User: The target is RidA from Alphaproteobacteria, a deaminase that clears reactive enamine intermediates. Its sequence: MKQDFSRHEIDAPDAPRTTHRRYSQGIEIRNVSRTLYISGQIPVEADGARPSDFKAQARLAWRNVERQLAAAGMSLDDLVKVTVFLASYEYRDENAEVRFEIMGDRMVALSTVIAGPYDPAWLIEIEAIAAA
The starting nanobody: EVQLVESGGGLVQPGGSLRLSCAASGFTVEYWSISWVRQAPGKGLEWVSYILYGDSEINYADSVKGRFTISRDNSKNTLYLQMNSLRAEDTASYYCARIDVETDEYDVWGQGTLVTVSS

Folding the sequences together gives this model.
Amino acid sequence: MKQDFSRHEIDAPDAPRTTHRRYSQGIEIRNVSRTLYISGQIPVEADGARPSDFKAQARLAWRNVERQLAAAGMSLDDLVKVTVFLASYEYRDENAEVRFEIMGDRMVALSTVIAGPYDPAWLIEIEAIAAA
Amino acid sequence: EVQLVESGGGLVQPGGSLRLSCAASGFTVEYWSISWVRQAPGKGLEWVSYILYGDSEINYADSVKGRFTISRDNSKNTLYLQMNSLRAEDTASYYCARIDVETDEYDVWGQGTLVTVSS
């Protein structure tokens, strides 16, 4: 008998918790038929254009994640893990707001790390894992 | 710059009502969880109420439940605390405070607004 794909939030009672969560401490997936690994998406258009404003860059990096998902016949609903690399501490609030805007009520396992992307002009880079 | 500014405090008689405002700037209030916290003279901080990001979850301390109502007007980027049936023990400085999603600690505080309930 074929098992259906499912996903479950994991939140260990004996580990640190967020009471106002906008991400999951863990996402367990079961009976996965396919997994997509998305390389770090940079805030650059296909023609090389790059906005200078952080929120514009963040929206573009997320749009590039969506483009990779769409190429595989997936959507943001299929994301399970996201890692965000920020160029500086100063972008934390704007980064959170763009993620809230784009992801809405969707829950993923999330890491946000202060680390310079490969090019100093990139203020944000987003890698992701999706499953269905 | 990220700021919260409270207003609307004052002197009111027992049984009266008052509405506090908490104006946010530098961030979008809709996307954040924000609490009202109060401090009575000579006492520690007491949590009063919070409103969760989005619109759906609101909670109150037992001491104010049924008398206070928290709300948010996203078009004005402002949080409110409607306080009804006020009692002397509600006398305090009232603060709004933003909850950091990464640490669950308060990372932005207002300056406070004083509410005095006396005859």
Where do they meet?

Expert: All structures and binding outcomes here are computed from modelled complexes, not measured. With each chain numbered sequentially, the site spans a target loop, R17 to Y23, and a helical stretch bearing R92, D93, E97 and F100. The binder's CDR1 initially lies against the helix, CDR2 meets the loop, and CDR3 reaches both.

User: How do Y31M and Y53L affect binding strength?

Expert: Predicted binding decreases. In the binder, CDR1's Y31 rests against target E97 and F100, and CDR2's Y53 against target R22. Losing both rings may remove useful packing, but the candidate cannot be placed reliably, so its contacts are unknown.

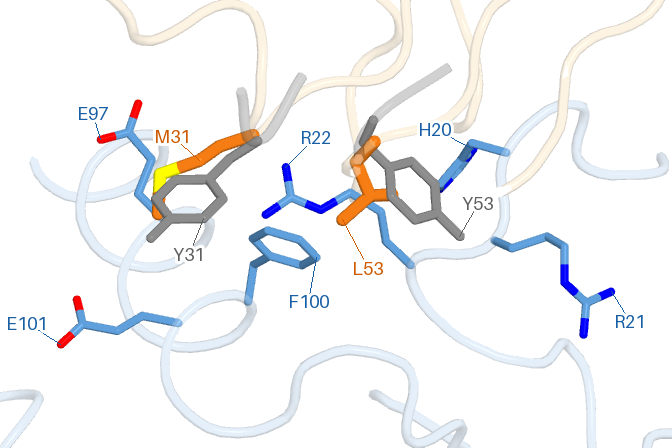
Y31M and Y53L near target R22, E97 and F100, with old side chains gray, new ones orange and target residues blue. These views use one predicted model apiece and draw its polar contacts as dashes; the discussion ignores those that don't recur across predictions.

User: Any binding benefit from L52K and V101M?

Expert: Yes, a predicted benefit, making this the best design so far. In CDR2, K52 keeps leucine's contact with target H20 and adds a hydrogen bond to the target's T19 backbone. In CDR3, the longer M101 still touches target F100, reaches A96 and bonds backbone to backbone with R21. Either edit could help secure the loop.

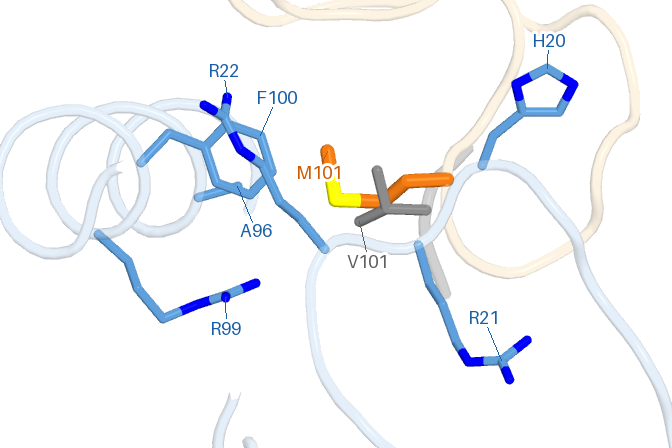
V101M beside target R21, A96 and F100.

User: Is it true that S33D and D104S would leave binding unaffected?

Expert: No, predicted binding drops. CDR1's position 33 still hydrogen-bonds to target H20. CDR3's D104, however, bonds to target T19 and H20, which the shorter serine hardly reaches. That seems the likelier cost.

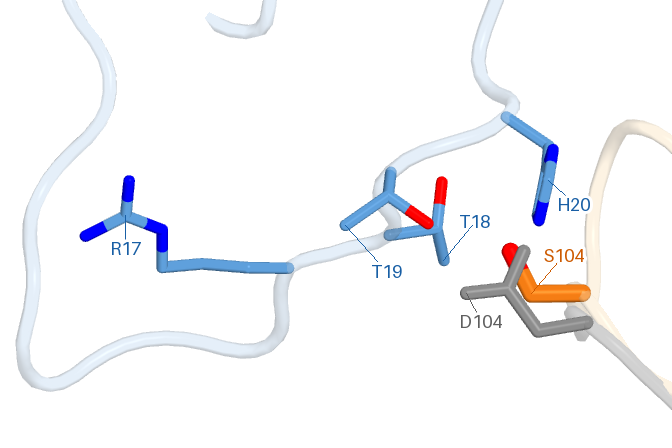
D104S beside target T18, T19 and H20.

User: If the binder carried T28I and S33N, would binding get stronger?

Expert: No, it is expected to weaken. In CDR1, I28 keeps the backbone bond to target E97 but lacks threonine's hydroxyl for the second bond. N33 bonds to the backbone of target H20, giving up serine's packing there. Either loss may matter.

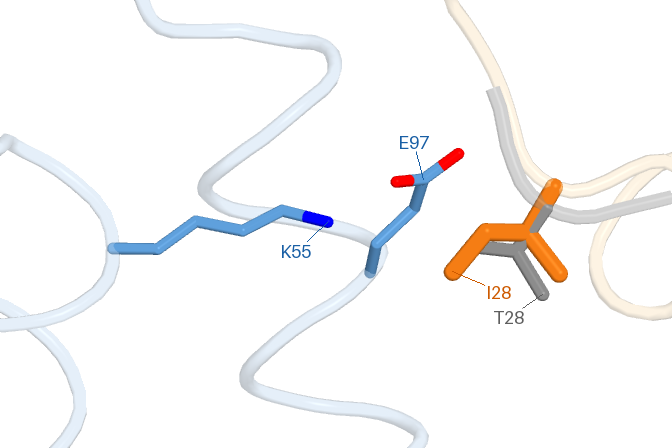
T28I near target K55 and E97.

User: What impact do Y53K and E102D have?

Expert: Predicted binding is essentially unchanged, so neither is kept. K53 loses tyrosine's bond to the target's R21 backbone and brings positive charge near R22. In CDR3, D102 retains glutamate's bond to target Y23 and adds a salt bridge to R92. The effects may cancel.

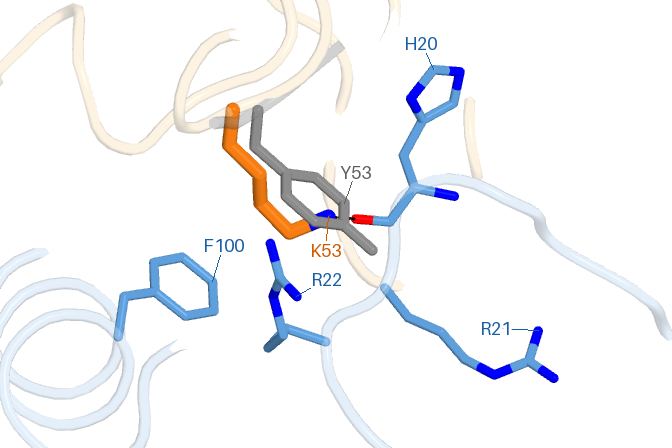
Y53K beside target H20, R21 and R22.

User: Any gain from T28S and Y31I?

Expert: None; they are a predicted liability. S28 loses both of threonine's hydrogen bonds to target E97, suggesting that a hydroxyl alone is insufficient. I31 touches target E97 and F100 but, unlike tyrosine, misses E101.

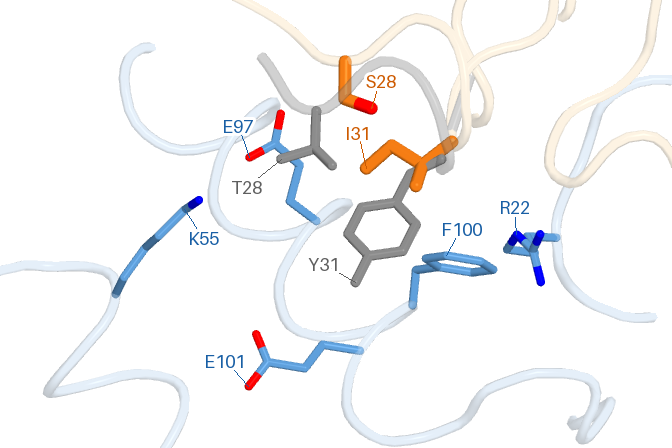
Y31I and T28S near target E97, F100 and E101.

User: Would Y53I and D100Y leave binding as it is?

Expert: Yes, essentially, in the prediction. I53 stays against target R22 and trades tyrosine's H20 and R21 contacts for hydrophobic F100. The binder's new Y100, in CDR3, lies against target R92, which aspartate only grazes. New packing may offset the losses; neither edit is kept.

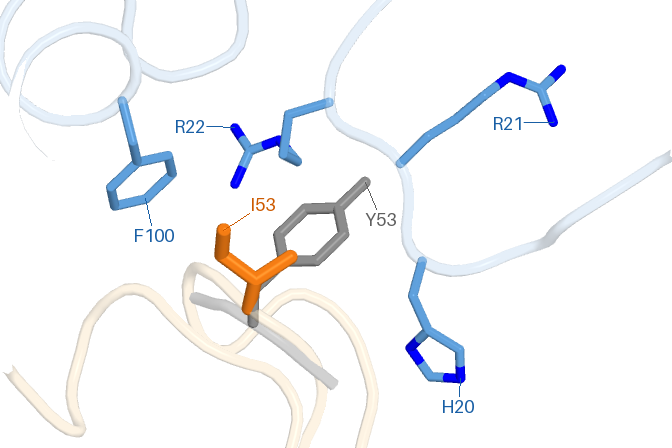
Y53I near target R22 and F100.

User: Would binding strengthen with Y50D and E102P?

Expert: No, computed binding stays about the same, and neither is kept. CDR2's D50 largely loses tyrosine's contact with target H20, and P102 cannot make glutamate's bond to target Y23. Those contacts may be dispensable, or a new salt bridge from binder D100 to target R92 may compensate.

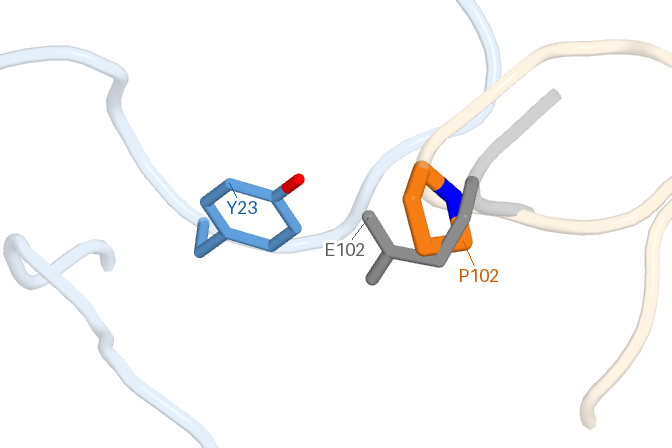
E102P beside target Y23.

User: What do Y31S and D100P do to binding?

Expert: Predicted strength decreases. The small S31 still touches target E97 and F100 but loses E101. P100, like the aspartate, makes little contact, yet its CDR3 neighbors lose bonds to target R21 and Y23, perhaps because proline constrains the backbone.

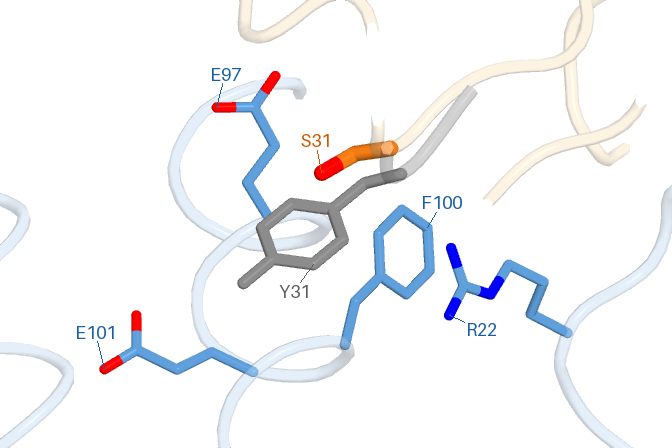
Y31S near target E97, F100 and E101.

User: Any benefit from F27N and Y31F?

Expert: None; modelled binding suffers. CDR1's position 27 only brushes target E97 either way. F31, lacking tyrosine's hydroxyl, keeps target F100 and E101 but loses E97, as does binder T28, which forfeits both hydrogen bonds. Either edit may shift CDR1.

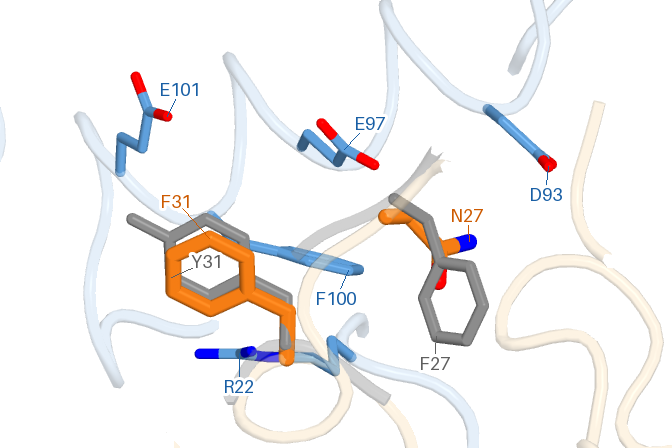
Y31F and F27N near target E97, F100 and E101.

User: Is binding unaffected by Y53R and T103S?

Expert: No, predicted binding drops sharply. R53 replaces a neutral ring with positive charge beside target R22, and binder M101 loses target R21 and F100. CDR3's position 103 goes from marginal contact to nothing steady. Repulsion may contribute, but the candidate with K53 holds level, so charge alone does not explain the drop.

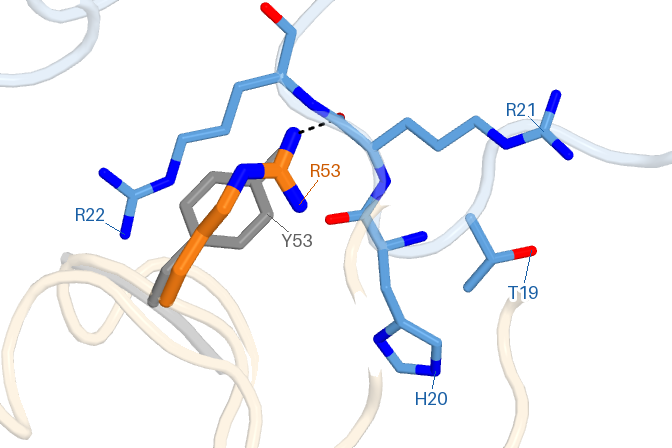
Y53R beside target H20, R21 and R22.

User: With F27Y and W32K, would binding get stronger?

Expert: No, it is predicted to weaken greatly. CDR1's W32 lies against target D93 and E97 and hydrogen-bonds to the latter. Lysine complements those acids in charge but lacks the broad ring, a plausible cost. No dependable arrangement emerges to show the new contacts.

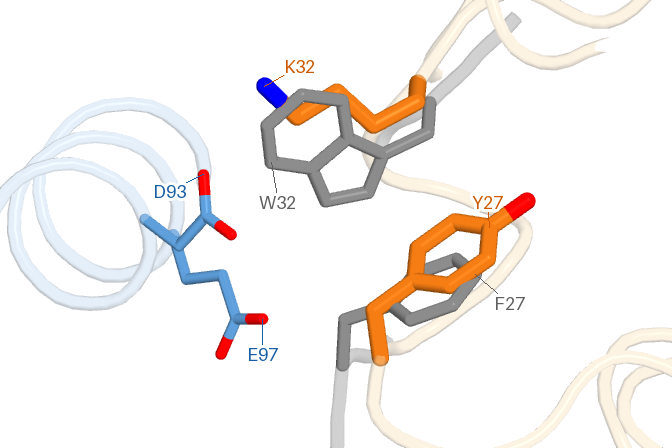
W32K and F27Y near target D93 and E97.

User: Identify the impact of Y50T and E102D.

Expert: Predicted binding increases, and both join the best design so far. T50 mostly gives up tyrosine's contact with target H20. D102 keeps the bond to target Y23, and both it and binder D100 form salt bridges with target R92. These may outweigh binder R98's new proximity to that positive charge, though neither edit is isolated.

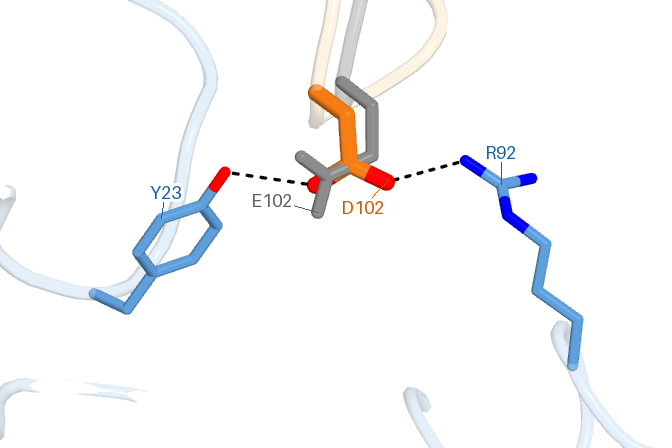
E102D beside target Y23 and R92.

User: Any advantage from R98H and D104Q?

Expert: None; they are a large predicted liability. In CDR3, R98 forms a salt bridge with target D93, while D104 bonds to target T19 and H20. Mostly neutral histidine and longer, uncharged glutamine may disrupt both attachments, but the candidate's placement is too uncertain to tell.

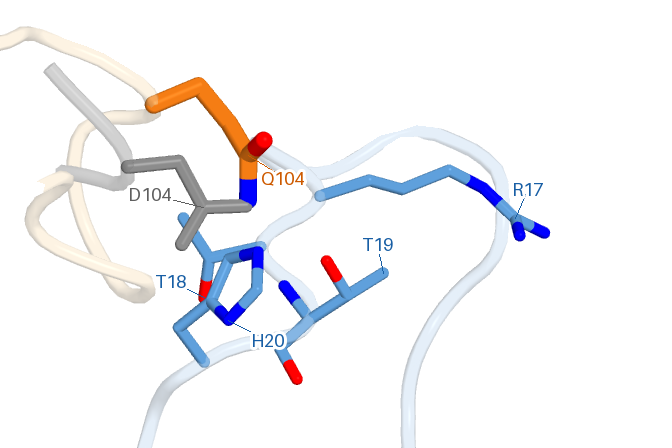
D104Q, laid onto the earlier design's pose, near target T18, T19 and H20.

User: Is it true that Y31K and D104H would make no difference?

Expert: No, computed binding falls steeply. The binder loses its ring against target E97 and F100 and its compact carboxylate at target T19 and H20. Both sides of the site probably suffer, although no trustworthy pose shows what the replacements do.

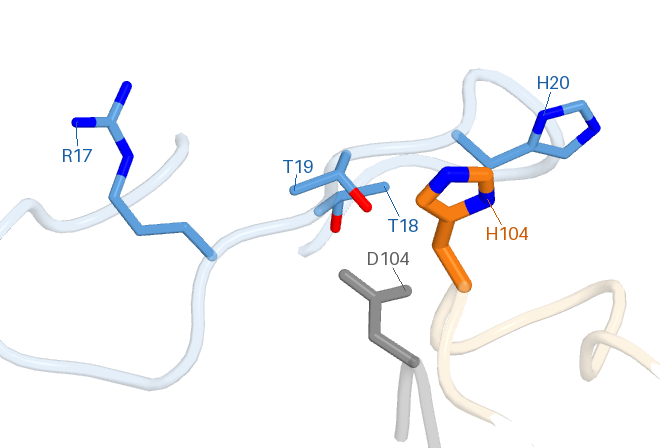
D104H beside target T18, T19 and H20.

User: If the binder carried F27I and G54D, would it bind more strongly?

Expert: Yes, predicted binding strengthens, and this becomes the best design so far. I27, like phenylalanine, scarcely meets target E97. In CDR2, glycine has no lasting contact, whereas D54 forms a salt bridge with target R22. That pairing plausibly helps, even as both bridges to target R92 disappear. Binder W32 also gains target F100, and I27 may contribute indirectly.

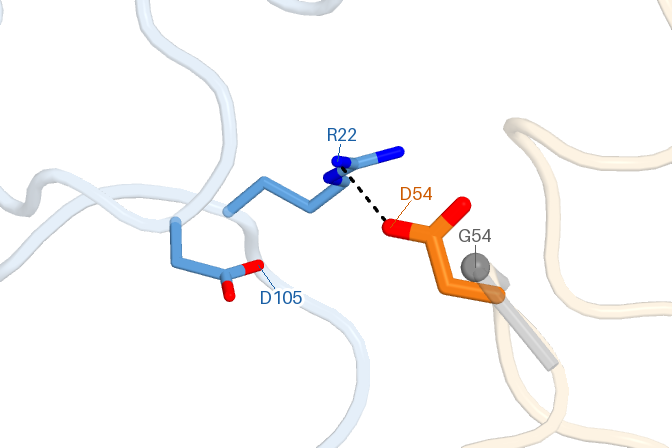
G54D near target R22 and D105.

User: How do Y53L and D54Q change binding?

Expert: Predicted binding decreases. L53 touches target R22 and F100 but loses tyrosine's contact with H20 and bond to the R21 backbone. Neutral Q54 reduces the salt bridge with target R22 to a hydrogen bond and packing. The bridges to target R92 return, apparently without making up the difference.

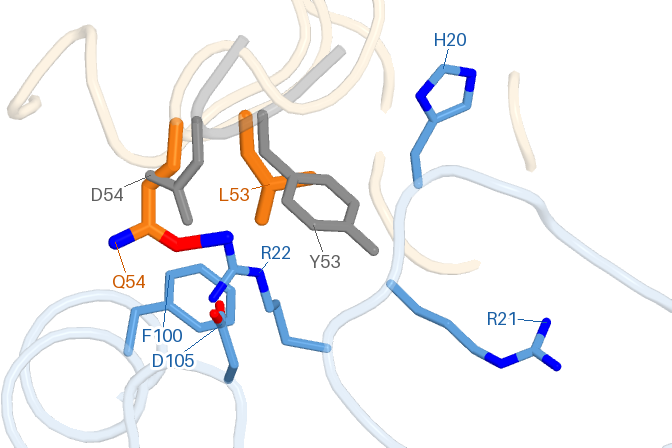
Y53L and D54Q near target H20, R21, R22 and F100.

User: Which design is best overall?

Expert: The one carrying F27I, Y50T, L52K, G54D, V101M and E102D. It is predicted to bind far better than the start, with a confidently modelled interface. Its sequence: EVQLVESGGGLVQPGGSLRLSCAASGITVEYWSISWVRQAPGKGLEWVSTIKYDDSEINYADSVKGRFTISRDNSKNTLYLQMNSLRAEDTASYYCARIDMDTDEYDVWGQGTLVTVSS

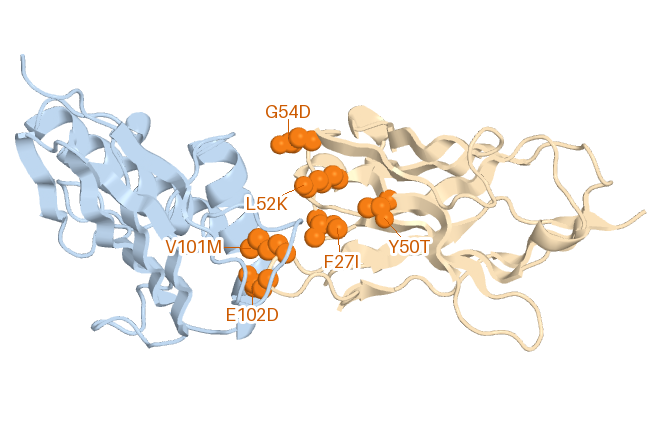
The final complex, with the target pale blue, the binder pale orange and side chains that differ from the start as orange spheres.

User: What does this target want from a binder?

Expert: Edits come in pairs, so individual preferences are inferred. At the helix, the predictions favor binder T28 hydrogen-bonding to target E97, the polar aromatics Y31 and W32 covering target E97 and F100, and positive R98 pairing with target D93.

At the loop, they favor a small S33 beside target H20, compact acidic D104 bonding to target T19 and H20, and K52 donating a bond to the target's T19 backbone. Acidic D54 complements target R22, D102 bonds to target Y23, and flexible, hydrophobic M101 links target R21 and F100.

Binder positions 27 and 50 tolerate some change, and 53 sometimes does, while bridges to target R92 appear optional. The predictions argue against replacing binder Y31, W32 or D104, disturbing the bonds to target E97, or putting arginine beside target R22.